Mutating a nanobody against a nucleotidyltransferase family protein

The target is a nucleotidyltransferase family protein from Paenibacillaceae.

Target sequence: MNSVERLIEVLSRISHAIGNPSVPWVVGGSGGLLLQGIQLPAPPRDLDLYVDEQEAAIVHRALAAYAVDEPAYSSTGMYRSLLSHYRIENMDVELVSGFEVSAGEELYRTEVRDVLWPLGLKPAPGVGDYRVVPLAHELVFNMLREREDRLKLIAAAIAAEPKAALPAFEMLIARNRFSASFVSRLQSVLSCKDGES

Starting nanobody, numbered sequentially rather than by an antibody scheme: QVQLVETGGGLVQPGGSLKLSCAASGSIDIIGLAGWYRQAPGKQRELVATMLSDGTTFSEDSVKGRFTISRDNAKNTVYLQMNSLKPEDTAVYYCNALILVRVLRFYWGQGTQVTVSS

Modelled complex:
């Protein structure tokens, strides 16, 4: 059983435990990138889930049998969220609720119900009720935290299917009102390779 | 090669109106997010209004109700209708758009001056 199959197995268990397809939750981070076929230097050691703060209690109650703590606010450097942790099938799972990222004059407030879930990648039918965050989210997030290594991998994946990435890019930029400076930096990141036929 | 060209700026009295146009030229597959920014002397370029490809719009509080963004996809043109102009609206106005040709890229126009003086 490979890393992707193990992630899918854990996600299926989470989806069953939640049991409500109208509760929007998404998979991000290294696990989300791997599920989208992006080759990482090392396999993901944990699984990052995102919800809006208002869904945190419902999801926590659904996962109570696996919980290792209670939801608690965390404000660390550039990040603010309500965090809780779980151990499922020997995998560490982090629930990040109401995630906000502050960097310079930029404030990125994630909107799972209204943005990331509707624009997220669906799993195969019958696999689960989750979505995988759009690559546009991962690019913006990694620009904000200055992860140059991740930007190259994500930009390459976007360049392979740029039309598919467009709806999420426009929504994230408009909803978060990113500065002219950030938009110019995004242009640089997206322009890493010219001349693809 | 894609170029954005703004027109329609000028000198206008307080309370007056102007309509800015931003025409995109070149071989374009899709124009996505488009918007207007402005930069007053000595200040940072700031967002005024944006429009997504589905027609959804967002406007800054300082211009809400006075400025309306629109687009004509047949002409590859984005507009900014500016009404009830105030001296503090004086700035160079820039068009910006996320455009797909072969790759996704943001483009900036060269800007058009709007001057509101009493």

Every structure and every effect on binding described here is a computational prediction, not a measurement.

Q: Is the Leu33Tyr and Leu100Glu variant predicted to strengthen or weaken binding, compared with the starting design?

A: It is predicted to weaken it greatly. In the starting binder, Leu33 of CDR1 rests against target Glu170 and Ile173, with a backbone hydrogen bond to Glu170, while Leu100 of CDR3 lies against target Pro162 and Lys163. The variant has no reliable bound position. Added bulk at 33 or charge at 100 could spoil this packing, but the trial cannot separate them. The starting design remains the incumbent, the best so far, on which each trial builds and against which it is judged.

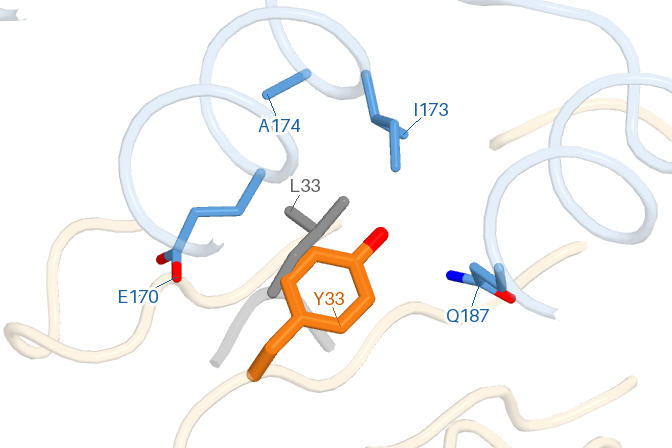
Binder Leu33Tyr, with the old side chain in gray, the new one in orange, and target Glu170, Ile173, Ala174 and Gln187 in blue. Throughout, dashed lines are the polar contacts of just the one model drawn; the text goes by what most predictions agree on, which may be fewer bonds.

Q: In which direction does Asp54Ser push predicted binding?

A: Downward. Neither aspartate nor serine at this CDR2 position keeps steady contact with the target, so the contacts do not explain the loss. The binder keeps Asp54.

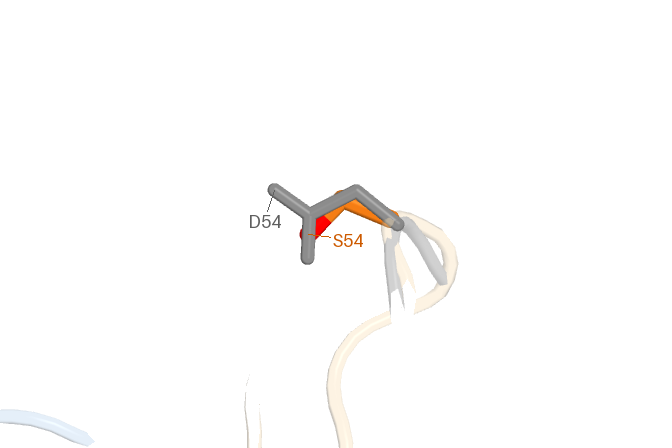
Binder Asp54Ser, with no target residue near enough to draw.

Q: Would the Thr56Glu and Arg102Gly variant be a stronger or a weaker candidate for binding?

A: Stronger, by prediction. Binder position 56 in CDR2 has no lasting target contact before or after, and position 102 in CDR3 only grazes target Pro162 either way. Elsewhere, binder Leu98 gains contact with target Glu170. Glycine may let CDR3 settle differently, but neither mutation can be credited alone. Both are carried into the new incumbent.

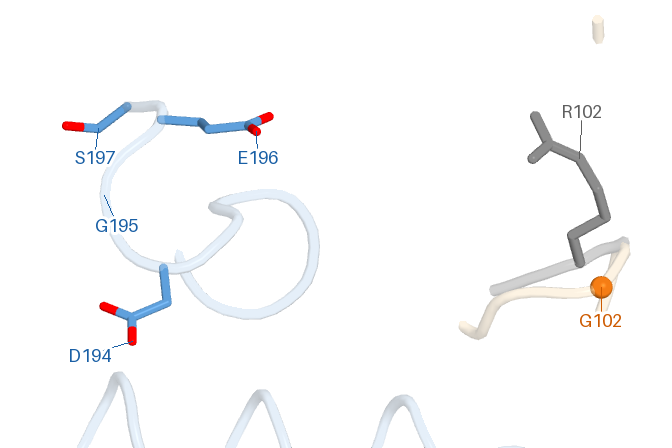
Binder Arg102Gly with target Asp194, Gly195, Glu196 and Ser197.

Q: What do Leu52Glu and Phe58Tyr together do to predicted affinity?

A: They raise it. In CDR2, Leu52 touches target Glu170, Met171 and Ala174. Glu52 gives up Met171 and brings its negative charge near Glu170, normally an unfavorable arrangement. Binder Phe58 touches target Ala174, whereas Tyr58 lies against target Arg177 and hydrogen bonds to it.

The binder also loses the Glu60 salt bridge to target Arg177, the Leu98 contact with target Glu170 and the Phe106 backbone hydrogen bond to target Gln187. Tyrosine's ring and hydroxyl suit an arginine partner and may outweigh these costs, though it is not tested alone. Both mutations join the incumbent.

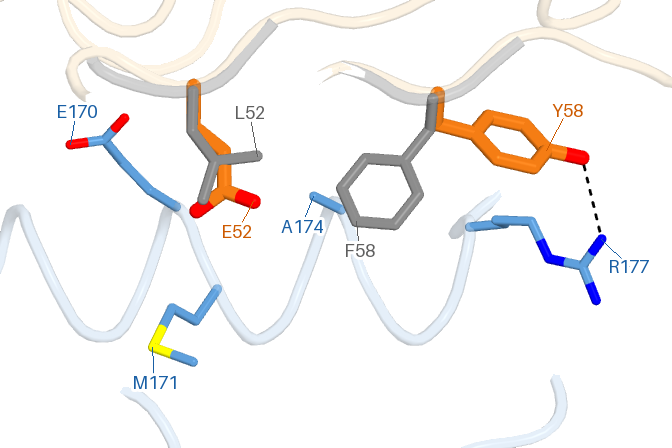
Binder Leu52Glu and Phe58Tyr with target Glu170, Met171, Ala174 and Arg177.

Q: Are Leu104Tyr and Phe106Gln predicted to strengthen or weaken binding?

A: To weaken it sharply. These CDR3 residues cover a largely nonpolar helical surface: Leu104 meets target Ala165, Leu166 and Phe169, and Phe106 meets target Ile173, Val183, Leu186, Gln187 and Leu190. The variant cannot be placed with confidence. More polar side chains plausibly suit this surface poorly, though either mutation could be responsible. Neither is kept.

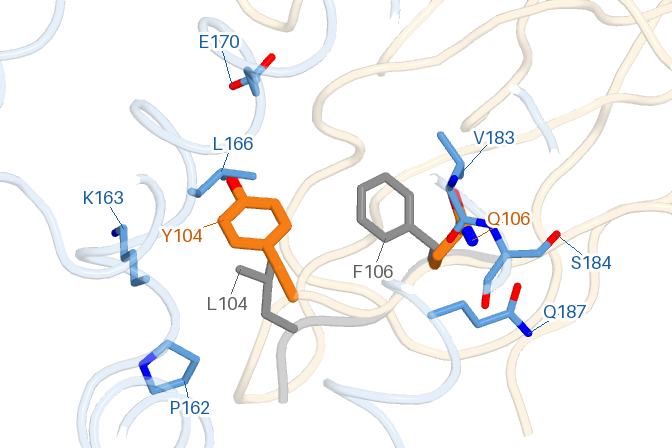
Binder Leu104Tyr and Phe106Gln, overlaid on the incumbent's pose, with target residues including Leu166, Glu170, Val183 and Gln187.

Q: Which way do Ile30Arg and Glu52Arg move computed binding?

A: Neither way; it stays about level. In CDR1, Ile30 touches target Lys163 and Leu166, and Arg30 retains only Leu166. Binder Arg52 leaves target Glu170, keeps Ala174 and reaches Met171, but approaches the positive charge of target Arg175. Binder Phe106 regains its backbone hydrogen bond to target Gln187. Trading one like-charge neighbor for another may leave little net change. The incumbent stands.

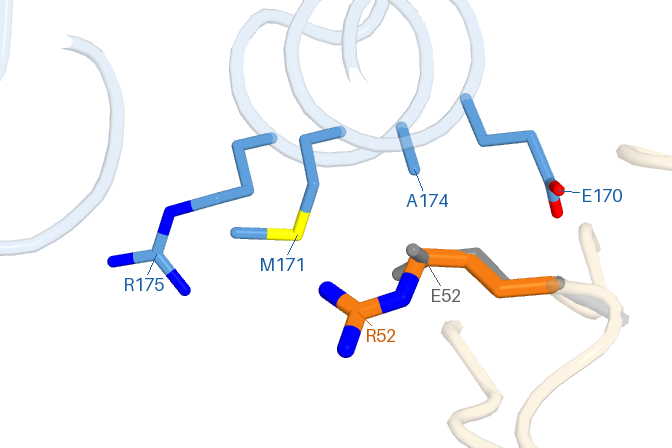
Binder Glu52Arg with target Glu170, Met171, Ala174 and Arg175.

Q: Would Leu104Ile make a stronger or a weaker candidate?

A: A weaker one, the prediction suggests. Isoleucine keeps leucine's contacts with target Ala165, Leu166 and Phe169 and adds Pro162 and Leu190. Binder Leu33 and Leu98 also gain contacts, while framework Trp108 loses target Val183. Branching closer to the backbone may fit less comfortably, but the contacts give no clear explanation. Touching more of the target need not improve a design, and Leu104 stays.

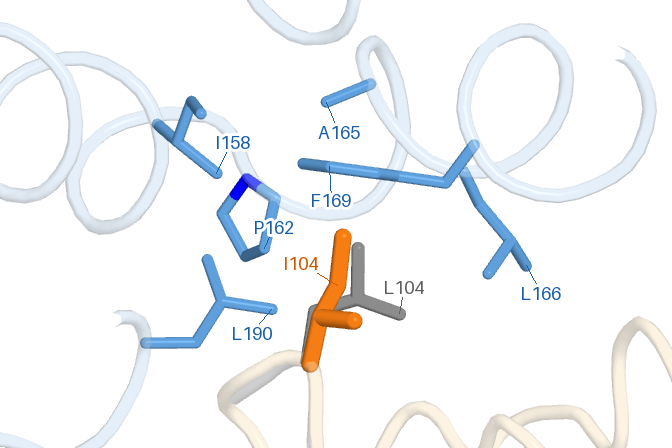
Binder Leu104Ile with target Ile158, Pro162, Ala165, Leu166, Phe169 and Leu190.

Q: What does Asn96Tyr do to expected affinity?

A: It reduces it. Asn96 in CDR3 only brushes target Val183, and the larger tyrosine merely brushes Val183 and Ile173. Binder Tyr37 gains a hydrogen bond to the backbone of target Phe178, but binder Leu33 loses its backbone hydrogen bond to target Glu170, and binder Arg105 loses target Ser191. The ring may shift the interface without adding useful packing of its own. It is not kept.

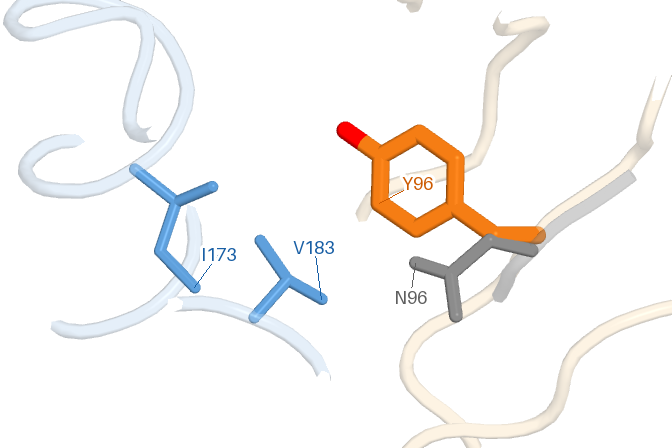
Binder Asn96Tyr with target Ile173 and Val183.

Q: Is Leu100Asp predicted to strengthen or weaken binding?

A: To weaken it greatly. Leucine sits against target Pro162 and Lys163, whereas the aspartate variant has no dependable bound arrangement. Here the loss belongs to position 100 alone. A nearby lysine might seem to invite an acid, but proline's ring and lysine's carbon chain probably call for a nonpolar partner, which also fits the earlier trial containing Leu100Glu. Leu100 stays.

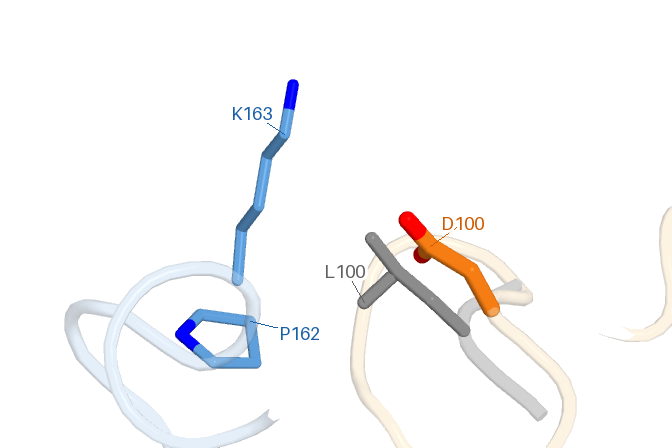
Binder Leu100Asp, overlaid on the incumbent's pose, with target Pro162 and Lys163.

Q: In which direction do Leu33Trp and Leu104Met push modelled binding?

A: Steeply downward. The incumbent's Leu33 lies against target Glu170 and Ile173, and its Leu104 against target Ala165, Leu166 and Phe169. No convincing complex emerges for the variant. Both replacements are hydrophobic, so size or shape is the likelier problem, although the responsible position is unresolved. Both leucines remain.

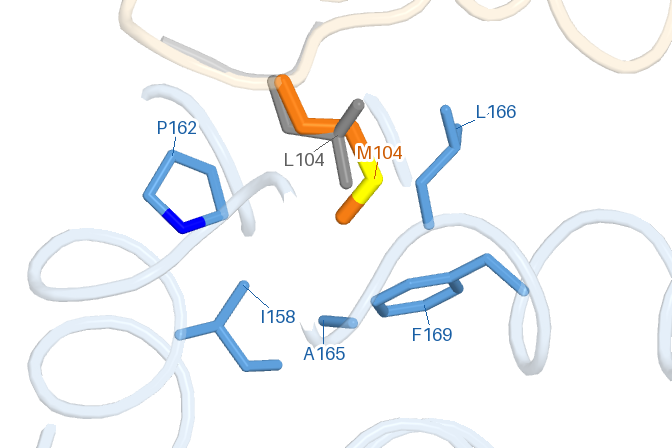
Binder Leu104Met with target Ile158, Pro162, Ala165, Leu166 and Phe169.

Q: Would the Phe106Met variant be a stronger or a weaker candidate for binding?

A: Stronger, as computed. Methionine keeps target Val183, Leu186 and Gln187, gives up Ile173 and Leu190, and restores the backbone hydrogen bond to Gln187. Binder Leu98 gains target Phe169, while binder Ile30 and Leu104 lose target Lys163 and Ala165, respectively. A flexible nonpolar chain may cover this patch while letting the backbone sit better than a rigid ring allows. Met106 enters the incumbent.

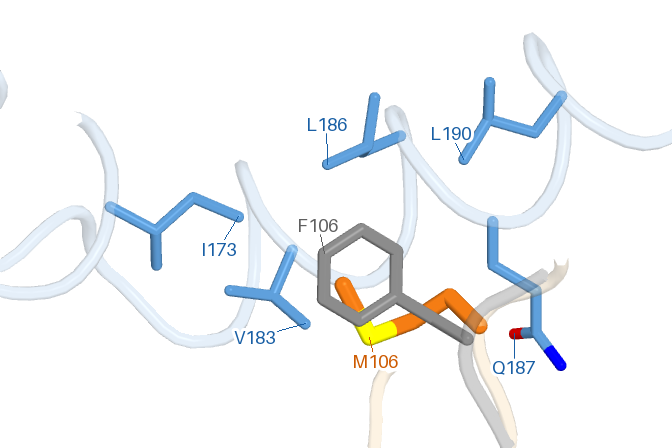
Binder Phe106Met with target Ile173, Val183, Leu186, Gln187 and Leu190.

Q: What happens to predicted affinity with Leu33Pro and Leu100Phe?

A: It falls a long way. Binder Leu33 has its backbone hydrogen bond to target Glu170, and binder Leu100 covers target Pro162 and Lys163, but the variant's placement is too uncertain to assign contacts. Proline constrains the backbone and lacks an amide hydrogen to donate, while phenylalanine may be too bulky at 100. Either could account for the result, and neither is carried forward.

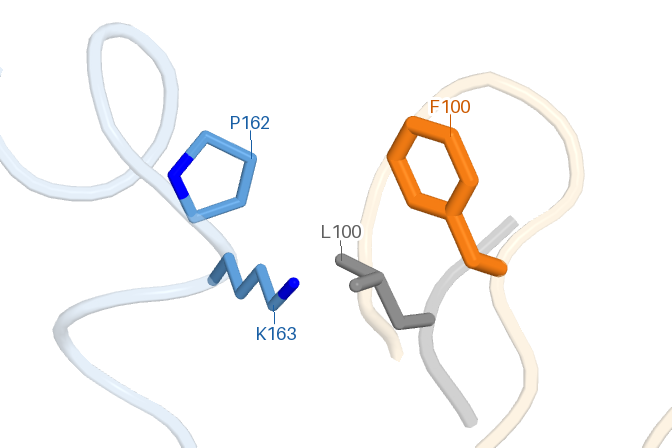
Binder Leu100Phe, overlaid on the incumbent's pose, with target Pro162 and Lys163.

Q: Is Tyr58Glu expected to strengthen or weaken binding?

A: Neither; predicted binding stays about the same. In the current incumbent, Tyr58 rests against target Arg177, and Glu58 replaces that packing with a salt bridge. Arginine can partner either an aromatic ring or a carboxylate, and here they appear to serve about equally. The incumbent keeps Tyr58.

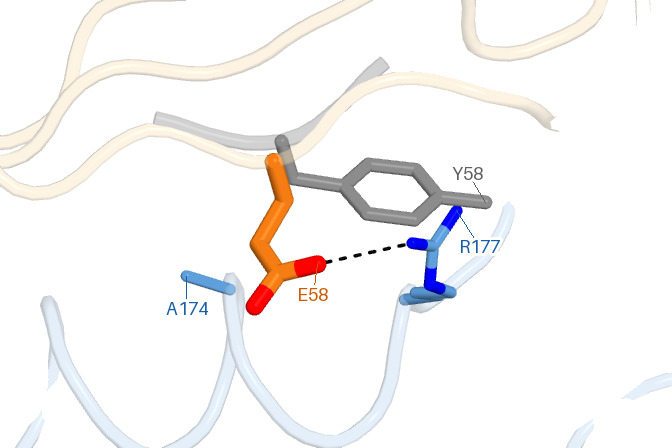
Binder Tyr58Glu with target Ala174 and Arg177.

Q: Which way do Asn96Glu and Tyr107Thr push predicted binding?

A: Far downward. In CDR3, position 96 only skims target Val183 before and after, and Thr107 loses tyrosine's faint contact with target Gln187. Elsewhere, framework Tyr37 and Arg45 lose target Ala180, and binder Arg105 loses target Ser191, although binder Ile30 gains target Lys163 and binder Leu33 gains target Ala174. One or both mutated residues may help position the surrounding binding surface. The incumbent is unchanged.

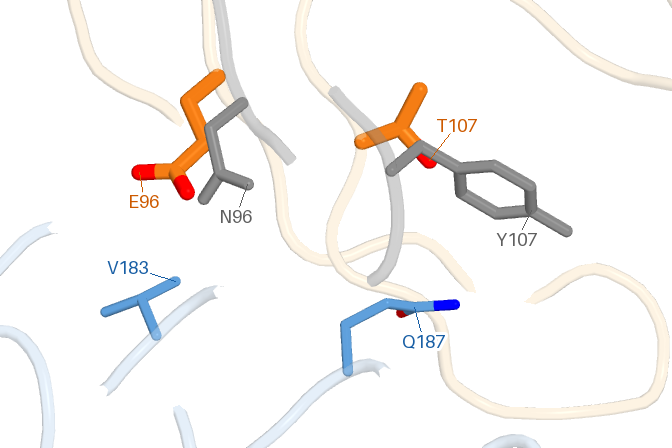
Binder Asn96Glu and Tyr107Thr with target Val183 and Gln187.

Q: Would Ile30Gln with Gly32Ile give a stronger or a weaker candidate?

A: Much weaker, by prediction. In CDR1, Ile30 contacts target Leu166, and Gly32 lightly touches target Leu166 and Glu170. The variant has no well-defined position on the target. Since arginine at 30 appears tolerated in an earlier pair, crowding or backbone strain from replacing glycine is a reasonable suspicion, but no trial isolates it. Both mutations are dropped.

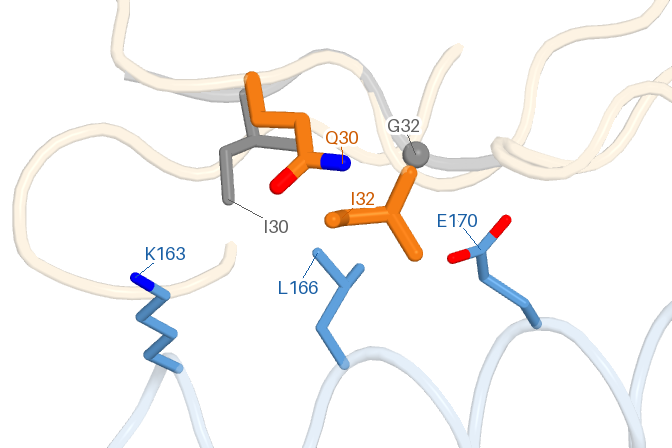
Binder Ile30Gln and Gly32Ile, overlaid on the incumbent's pose, with target Lys163, Leu166 and Glu170.

Q: What does Leu98Phe do to computed affinity?

A: It reduces it greatly. Leu98 in CDR3 sits against target Leu166 and Phe169. Phenylalanine keeps Phe169 but leaves Leu166 for Ile173 and Leu186, and binder Ile30 regains target Lys163. The ring still finds nonpolar partners, so the likely trouble is its size or shape in the middle of the interface. Leu98 stays.

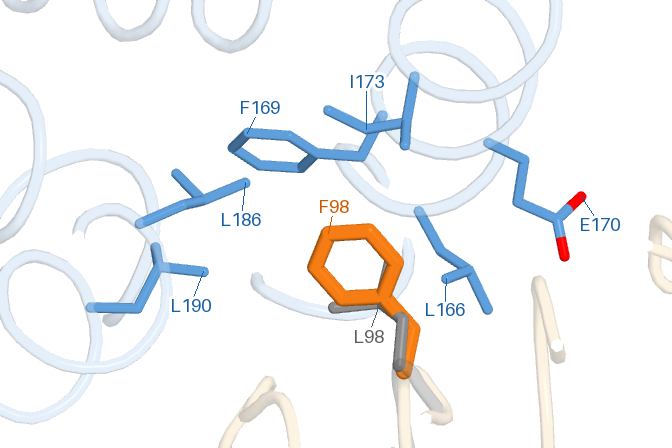
Binder Leu98Phe with target Leu166, Phe169, Glu170, Ile173, Leu186 and Leu190.

The best design overall carries Leu52Glu, Thr56Glu, Phe58Tyr, Arg102Gly and Phe106Met. It is predicted to be a far better binder than the start, and its interface is modelled with confidence.

Final sequence: QVQLVETGGGLVQPGGSLKLSCAASGSIDIIGLAGWYRQAPGKQRELVATMESDGETYSEDSVKGRFTISRDNAKNTVYLQMNSLKPEDTAVYYCNALILVGVLRMYWGQGTQVTVSS

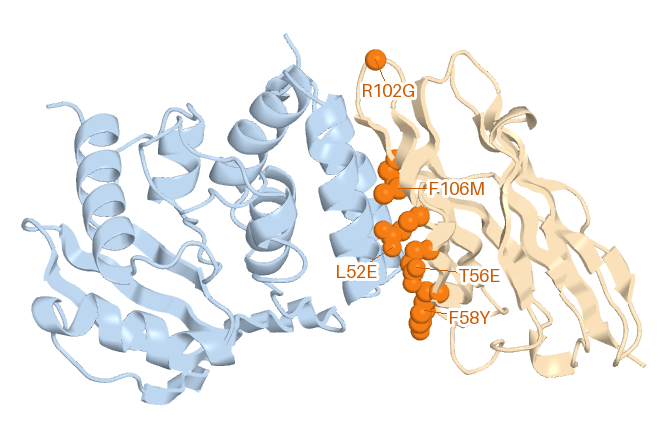
The whole final complex, with the target in pale blue, the binder in pale orange and the side chains that differ from the start as orange spheres.

The predictions favor a binder that covers this target's helical surface with medium-sized nonpolar side chains. In CDR3, that means Leu98 and Leu104 against target Leu166 and Phe169, Leu100 against target Pro162 and Lys163, and Met106 against target Val183, Leu186 and Gln187. Binder Leu33 covers target Ile173 and, like binder Ser53, hydrogen bonds to target Glu170. Framework Tyr37, Arg45 and Trp108 gather around target Ala180, and binder Arg105 forms a salt bridge with target Glu196, though these residues and Ser53 are untested by mutation.

CDR2 appears to offer some freedom: position 58 can meet target Arg177 with tyrosine or glutamate, and position 52 accepts either charge in the pairs tried. The predictions disfavor an acid at binder position 100, phenylalanine at 98, isoleucine at 104, tyrosine at 96 and serine at 54. With less certainty, because the mutations come in pairs, they also argue against aromatic residues or proline at 33, bulk at 32, more polar residues at 104 and 106, and replacing Tyr107.